# Substitutions in a nanobody designed against Methanocella ACR

The target is ACR from the archaeon Methanocella, possibly a single domain of the protein.

Target sequence: MAVLRKGDGTVVASEVEMADTLLKQTIGLMFRKSIPSGYAMIFDMRREQYISIHMMFVFFPIDLVYLDRNRRIIDIKRHLRPWIGVAAAKKPARYAIELPDGTVEACGLKESETLEW

Its binding site combines a helix spanning L22 to I27, a strand from I51 to H54, and hydrophobic loop residues including M30, F31, M56 and F57. The binder is a nanobody (VHH).

Starting design: QVQLQESGGGLVQPGSSLRLSCAASGFTFSDFFMHWVRQAPGKGPEWVSIIDPDGDDINYATSVKGRFSISRDNPSKTLYLQMNSLRPEDSAVYYCARIGYYEDDRGRVHVRLAYRGQGTQVTVSS

Structure prediction before any mutation:
Amino acid sequence: MAVLRKGDGTVVASEVEMADTLLKQTIGLMFRKSIPSGYAMIFDMRREQYISIHMMFVFFPIDLVYLDRNRRIIDIKRHLRPWIGVAAAKKPARYAIELPDGTVEACGLKESETLEW
Amino acid sequence: QVQLQESGGGLVQPGSSLRLSCAASGFTFSDFFMHWVRQAPGKGPEWVSIIDPDGDDINYATSVKGRFSISRDNPSKTLYLQMNSLRPEDSAVYYCARIGYYEDDRGRVHVRLAYRGQGTQVTVSS
């Protein structure tokens, strides 16, 4: 069972869902009433590319981090607004991780940190 | 530009059937997953069904499984929802939606980019 951690071992999420099917990648967090604390959804885009993640049909705010192929944080989006939010990665990203609102601040996530799962 | 136009809604009695249609244009319809979504007054939208590009992989919300059937006709660029055994709680505006991956002209990949039509009203009342 995967756990999302910072390099120092700090647990970011203990309930990790991989968006590894086409349905999960298509829908993601859409239509869910909520996600629990300690949750993460990880999108693997297979290669580094400019990515925008959209919030239509997502009913709650989230935090999102983009990672490069080395699992290093290259962009942080906090408090993506439900329905109207768009998270455009500022650099090419291999991974996107969706997190409960406030997780970035609570765990002190910063650009250039490496995450492990 | 992506355009989706729903039709076939109406006022019906409980236990009735309706068939919704969605005419699509402005994109290669056969390349995309298509969805039905519904929204009752005062509630958030509810996902209803998904169908893959070829029509082979289909899924439904638990609340409609066994009563609703999604289908598509790629040559006519039309998505369908057959709704049987309708209940008052099925009353909603029904939207056809394209949700999924899209690479734009500048090479940016959009994840969960959603388009929907204006919807068609279904009202189930005695």

Numbering is sequential along each chain and follows no antibody scheme. All structures and binding effects here are computed, not measured. Each mutant is made from, and compared with, the best design so far.

## 1. R112->P

In the binder's CDR3, R112 lies against target T26, I27 and M30, hydrogen-bonds to the H54 backbone and forms a salt bridge with E98. With proline, predicted binding drops sharply. No reliable complex emerges, possibly because proline both removes these contacts and constrains the backbone. Arginine stays.

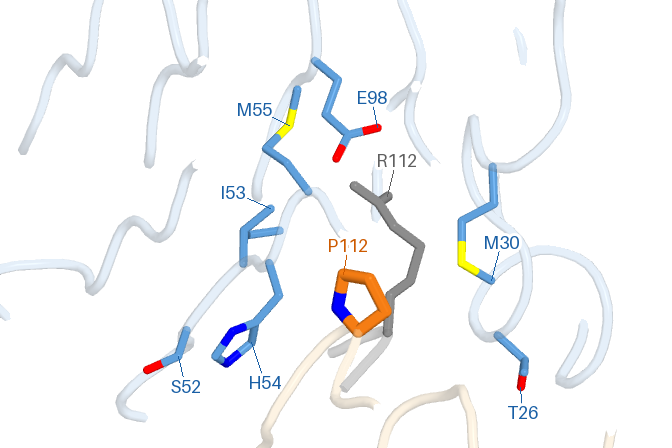
R112->P near target T26, M30, H54 and E98, with the old side chain gray, the new one orange and target residues blue. The close-ups each come from a single predicted structure, whose polar contacts are dashed; the text goes by what most predictions agree on, which may be fewer bonds.

## 2. I99->T

CDR3 residue I99 touches target T26, M30 and F57. The predicted outcome is a loss of affinity, so isoleucine remains. Threonine reaches only M30 and, despite new contacts elsewhere, is probably too small and polar for this hydrophobic patch.

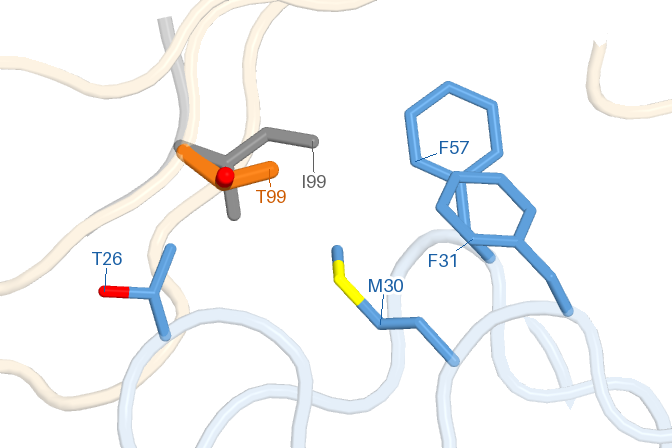
I99->T beside target T26, M30, F31 and F57.

## 3. Y101->N

Y101 in CDR3 rests on target Q25 and hydrogen-bonds to it. With asparagine, modelled binding gets better, and the substitution is carried forward. N101 only grazes target Q25 and M45, while binder R112 loses contact with T26, so the contacts do not explain the gain.

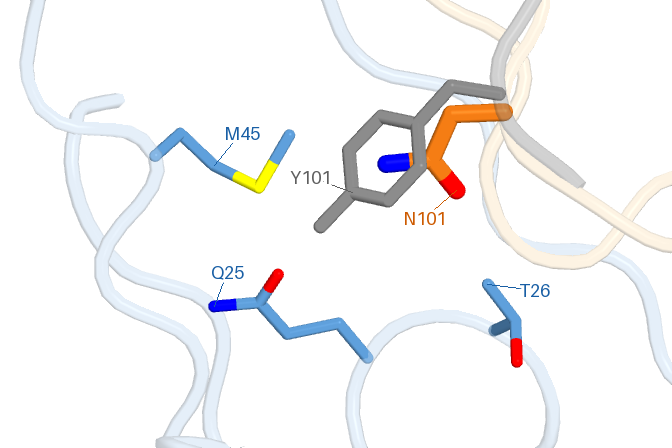
Y101->N beside target Q25, T26 and M45.

## 4. H110->F

CDR3 residue H110 leans on target H54 and shares a hydrogen bond with it. Predicted binding falls steeply, and histidine stays. Phenylalanine touches S52 and H54 but cannot supply that bond, and binder R108 loses its hydrogen bonds to target I51, S52 and A89. Histidine may help align this polar network.

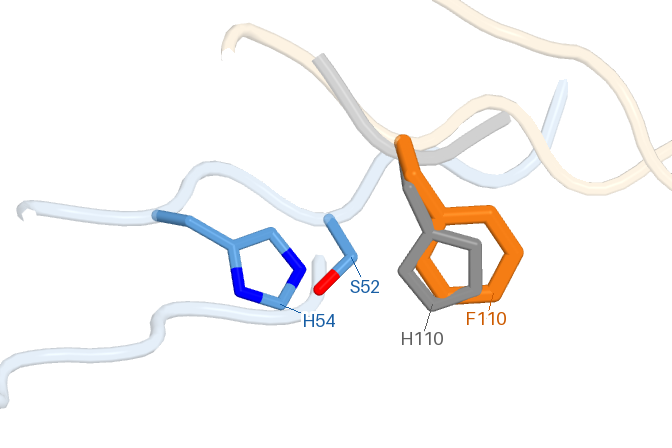
H110->F beside target S52 and H54.

## 5. R112->P

Proline now enters the N101 design, where R112 contacts target I27, M30, E98 and the H54 backbone. The prediction is again a large loss of affinity, and the mutant is dropped. P112 keeps only M30, while binder R108 and V111 also lose contacts, suggesting that the disturbance spreads along CDR3.

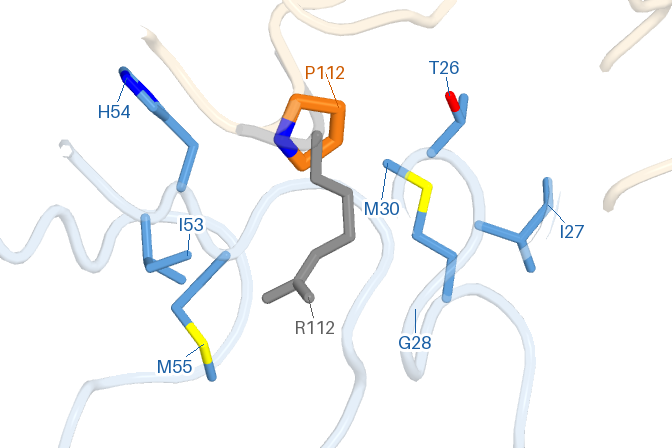
R112->P near target I27, M30 and H54.

## 6. L113->S

L113 in CDR3 sits against target H54. With serine, modelled binding stays about where it was, and leucine is retained. S113 still touches H54, so a bulky hydrophobic side chain seems unnecessary here.

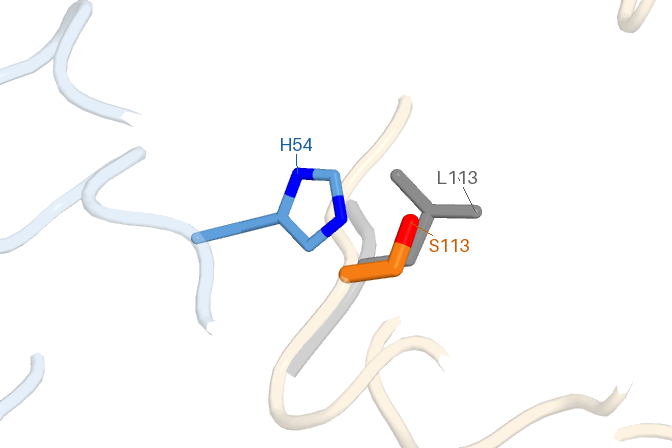
L113->S beside target H54.

## 7. V111->S/R112->N

Binder V111 contacts target M45 and I53 and pairs its backbone with S52 and H54, while R112 engages I27, M30, H54 and E98. Predicted binding goes down greatly, and neither substitution is kept. The mutant cannot be placed with confidence. Weaker strand packing and a shorter reach at position 112 are both plausible causes, but cannot be separated.

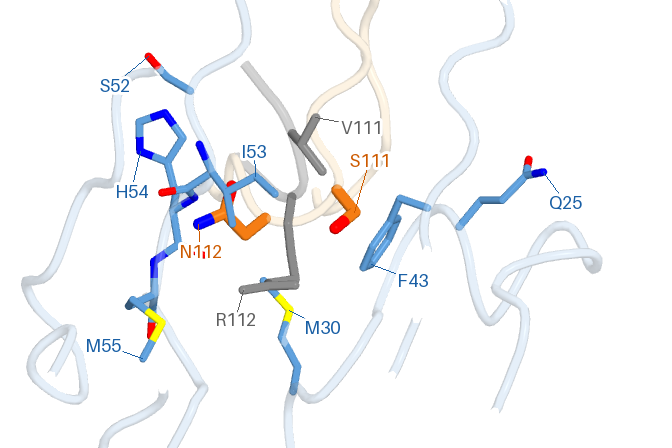
V111->S/R112->N laid onto the earlier design's pose, near target M30, F43, I53 and H54.

## 8. F33->I

F33 in CDR1 touches L22 on the target helix. The predicted outcome is a gain of affinity, making this the best design so far. Isoleucine contacts both L22 and T26, and binder D57 now reaches L22 too. The smaller, branched side chain may fit the helix more closely than a flat ring.

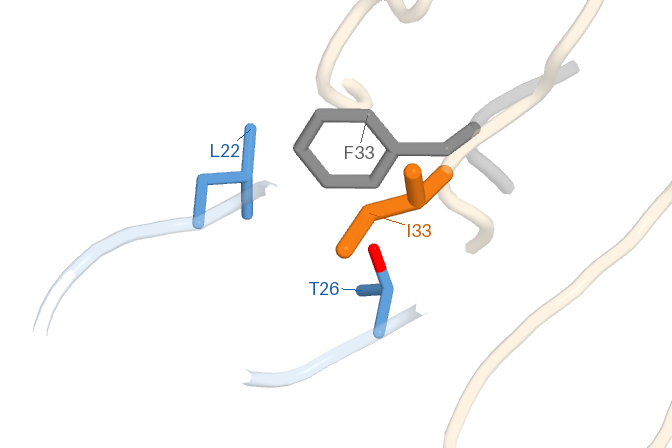
F33->I beside target L22 and T26.

## 9. G100->L

CDR3 residue G100 just brushes target T26. With leucine, modelled binding gets much worse, so glycine stays. L100 finds no lasting partner, and binder R108 loses its bond to target A89, although binder E103 gains a salt bridge with R47. The loop may need glycine's compactness or backbone freedom.

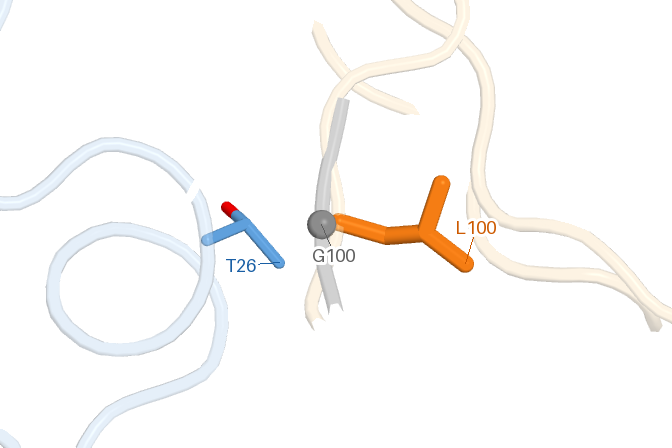
G100->L near target T26.

## 10. G107->V/R108->Y

In CDR3, G107 skims target Y50, while R108 lies on that ring and hydrogen-bonds to S52 and the backbones of I51 and A89. A large loss of affinity is predicted, and the pair is discarded. No dependable binding arrangement is found. Tyrosine probably cannot reproduce arginine's hydrogen bonds, and valine may strain the loop; either could be responsible.

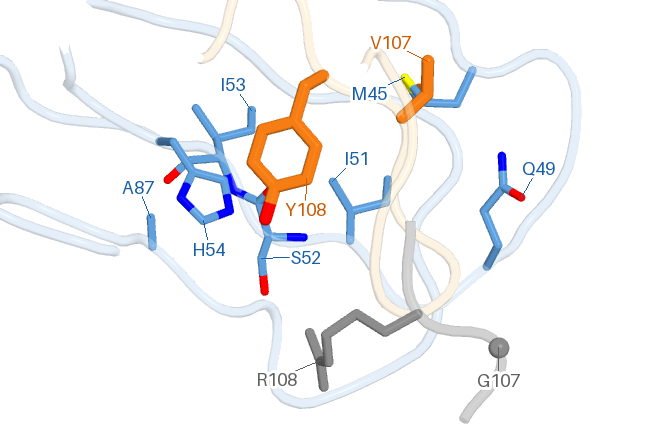
G107->V/R108->Y laid onto the earlier design's pose, near target Q49, I51 and S52.

## 11. V109->G

Binder V109 touches target Q49 and forms backbone hydrogen bonds with Y50 and S52. Predicted binding declines sharply, so valine remains. Glycine preserves the backbone pairing but loses Q49, and neighbouring R108 loses its hydrogen bonds to the target. Added flexibility probably loosens this stretch of CDR3.

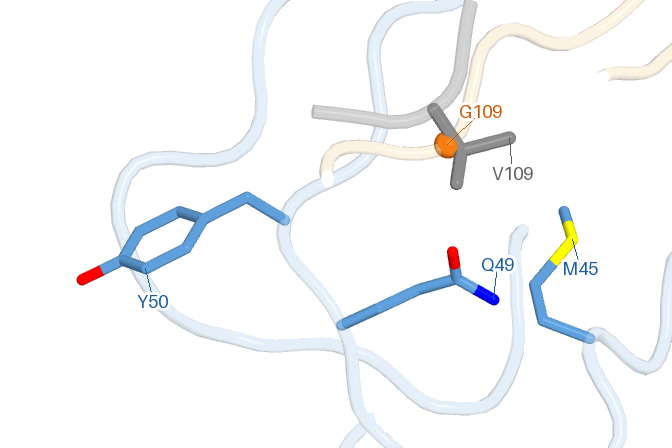
V109->G beside target M45, Q49 and Y50.

## 12. D57->T/R112->H

D57 in CDR2 touches target L22, and R112 contacts I27, M30, H54 and E98. With this pair, modelled binding gets better, and both are carried forward. T57 stays on L22. H112 gives up the E98 salt bridge and the I27 and H54 contacts, but nestles against M30 and F43 and hydrogen-bonds to the T26 backbone. Binder E103 gains a salt bridge with target R47, and V111 trades M45 for I51. A compact ring capable of hydrogen bonding may suit this partly hydrophobic spot, although neither substitution can be credited alone.

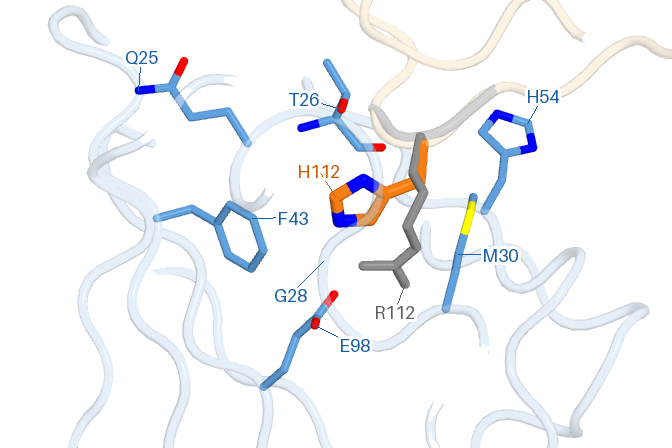
R112->H near target T26, M30, F43 and E98.

## 13. L113->F

Binder L113 still rests on target H54. Predicted binding goes down with phenylalanine, which is not kept. The ring adds M56, but the binder's I99 loses F57, its E103 loses R47, and its H112 switches its hydrogen bond from T26 to Q25. The extra bulk appears to displace other parts of CDR3.

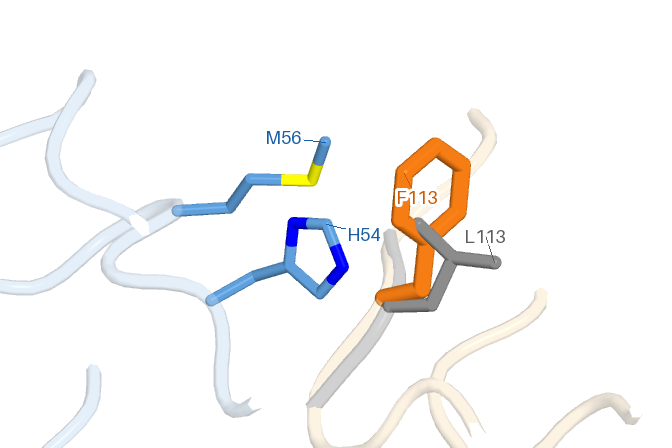
L113->F beside target H54 and M56.

## 14. G100->Y

Binder G100 makes only glancing contact with target T26. The predicted outcome is a large loss of affinity, leaving glycine in place. Tyrosine makes no stable target contact, and packing is lost between binder I99 and target F57 and between binder H110 and target H54. As with leucine, a large side chain may distort the loop.

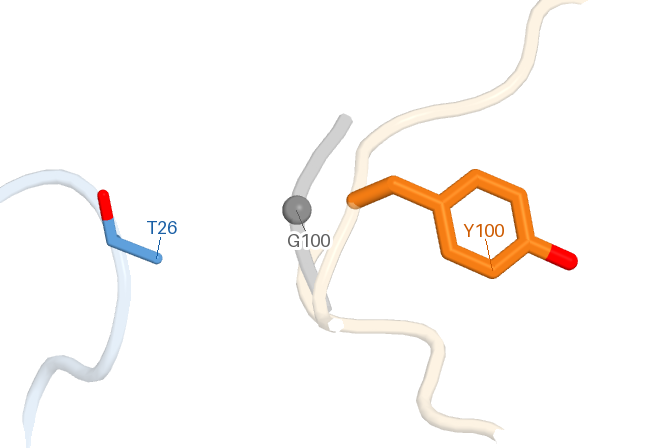
G100->Y near target T26.

## 15. I99->T

In the best design so far, I99 touches target M30 and F57. With threonine, modelled binding gets much worse this time, and isoleucine stays. T99 holds only M30, while binder P45 loses F31 and F57 and binder I33 loses L22. New contacts elsewhere apparently cannot replace this hydrophobic packing.

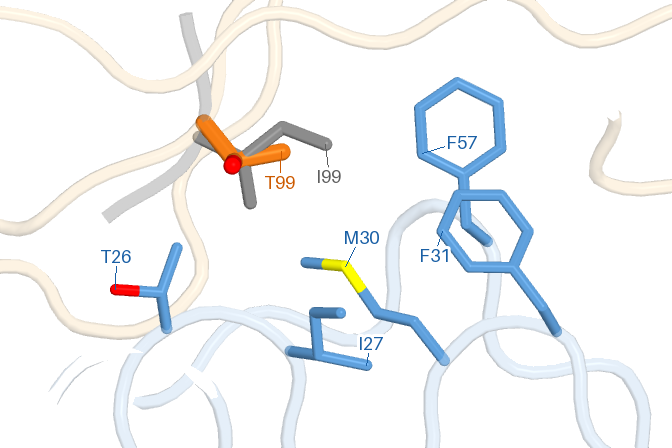
I99->T beside target I27, M30, F31 and F57.

## 16. V109->W

Binder V109 lies against target Q49, its backbone paired with Y50 and S52. Predicted binding goes down, and valine is retained. Tryptophan preserves these contacts, but binder E103 loses its salt bridge and R108 its bond to target A89. Together with the glycine mutant, this suggests that compact, strand-favoring valine positions the segment better.

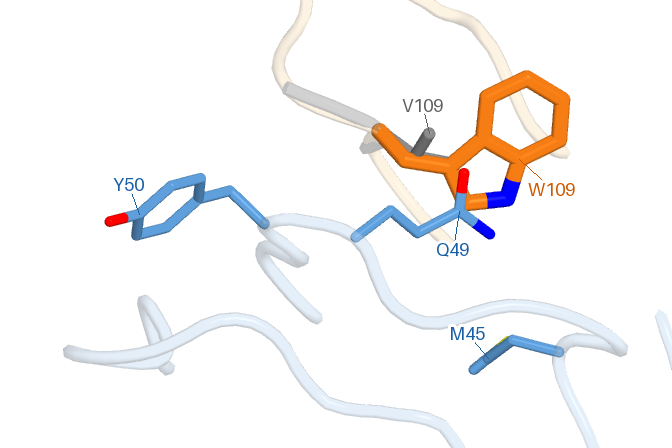
V109->W beside target M45, Q49 and Y50.

## 17. G100->L

Leucine again replaces G100, which scarcely reaches target T26, now in the design carrying T57 and H112. A large loss of affinity is predicted, and glycine remains. Leucine again forms no persistent contact, so the cause may lie in the loop's own shape.

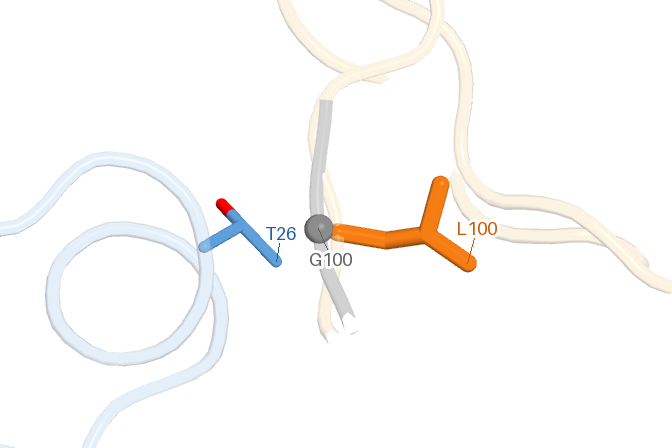
G100->L near target T26.

## What the predictions favor

The best design overall carries F33->I/D57->T/Y101->N/R112->H. Its interface is modelled with confidence, and it is predicted to bind far better than the starting design.

Final design: QVQLQESGGGLVQPGSSLRLSCAASGFTFSDFIMHWVRQAPGKGPEWVSIIDPDGDTINYATSVKGRFSISRDNPSKTLYLQMNSLRPEDSAVYYCARIGNYEDDRGRVHVHLAYRGQGTQVTVSS

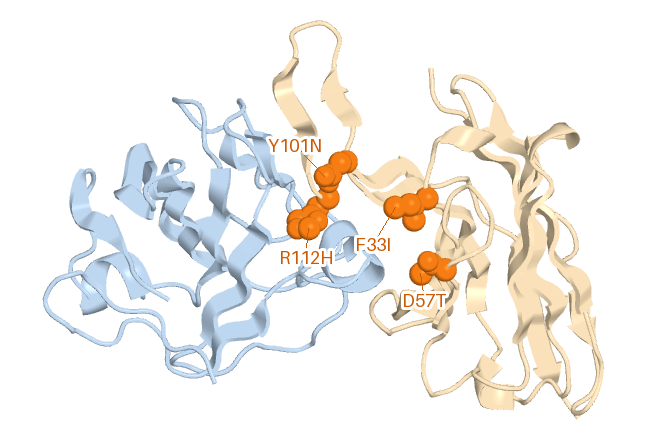
The whole final complex, with the target pale blue, the binder pale orange and side chains that differ from the start as orange spheres.

The predictions favor a CDR3 that pairs with target Y50, S52 and H54 through the backbones of V109 and V111. Valine suits position 109, flanked by the hydrogen-bonding side chains of R108 and H110. Position 112 accepts histidine, at least alongside T57, so a salt bridge to target E98 appears dispensable.

Hydrophobic packing supplies much of the rest. Binder I99 covers target M30 and F57, and I33 fits the helix at L22 and T26. Framework residues V37, P45 and W47 gather around target F31, although no substitution tests them. Asparagine is favored over tyrosine at binder position 101, and position 113 tolerates either leucine or serine.

The predictions disfavor threonine at binder position 99, bulky replacements for G100, glycine or tryptophan at 109, phenylalanine at 110 or 113, and proline at 112.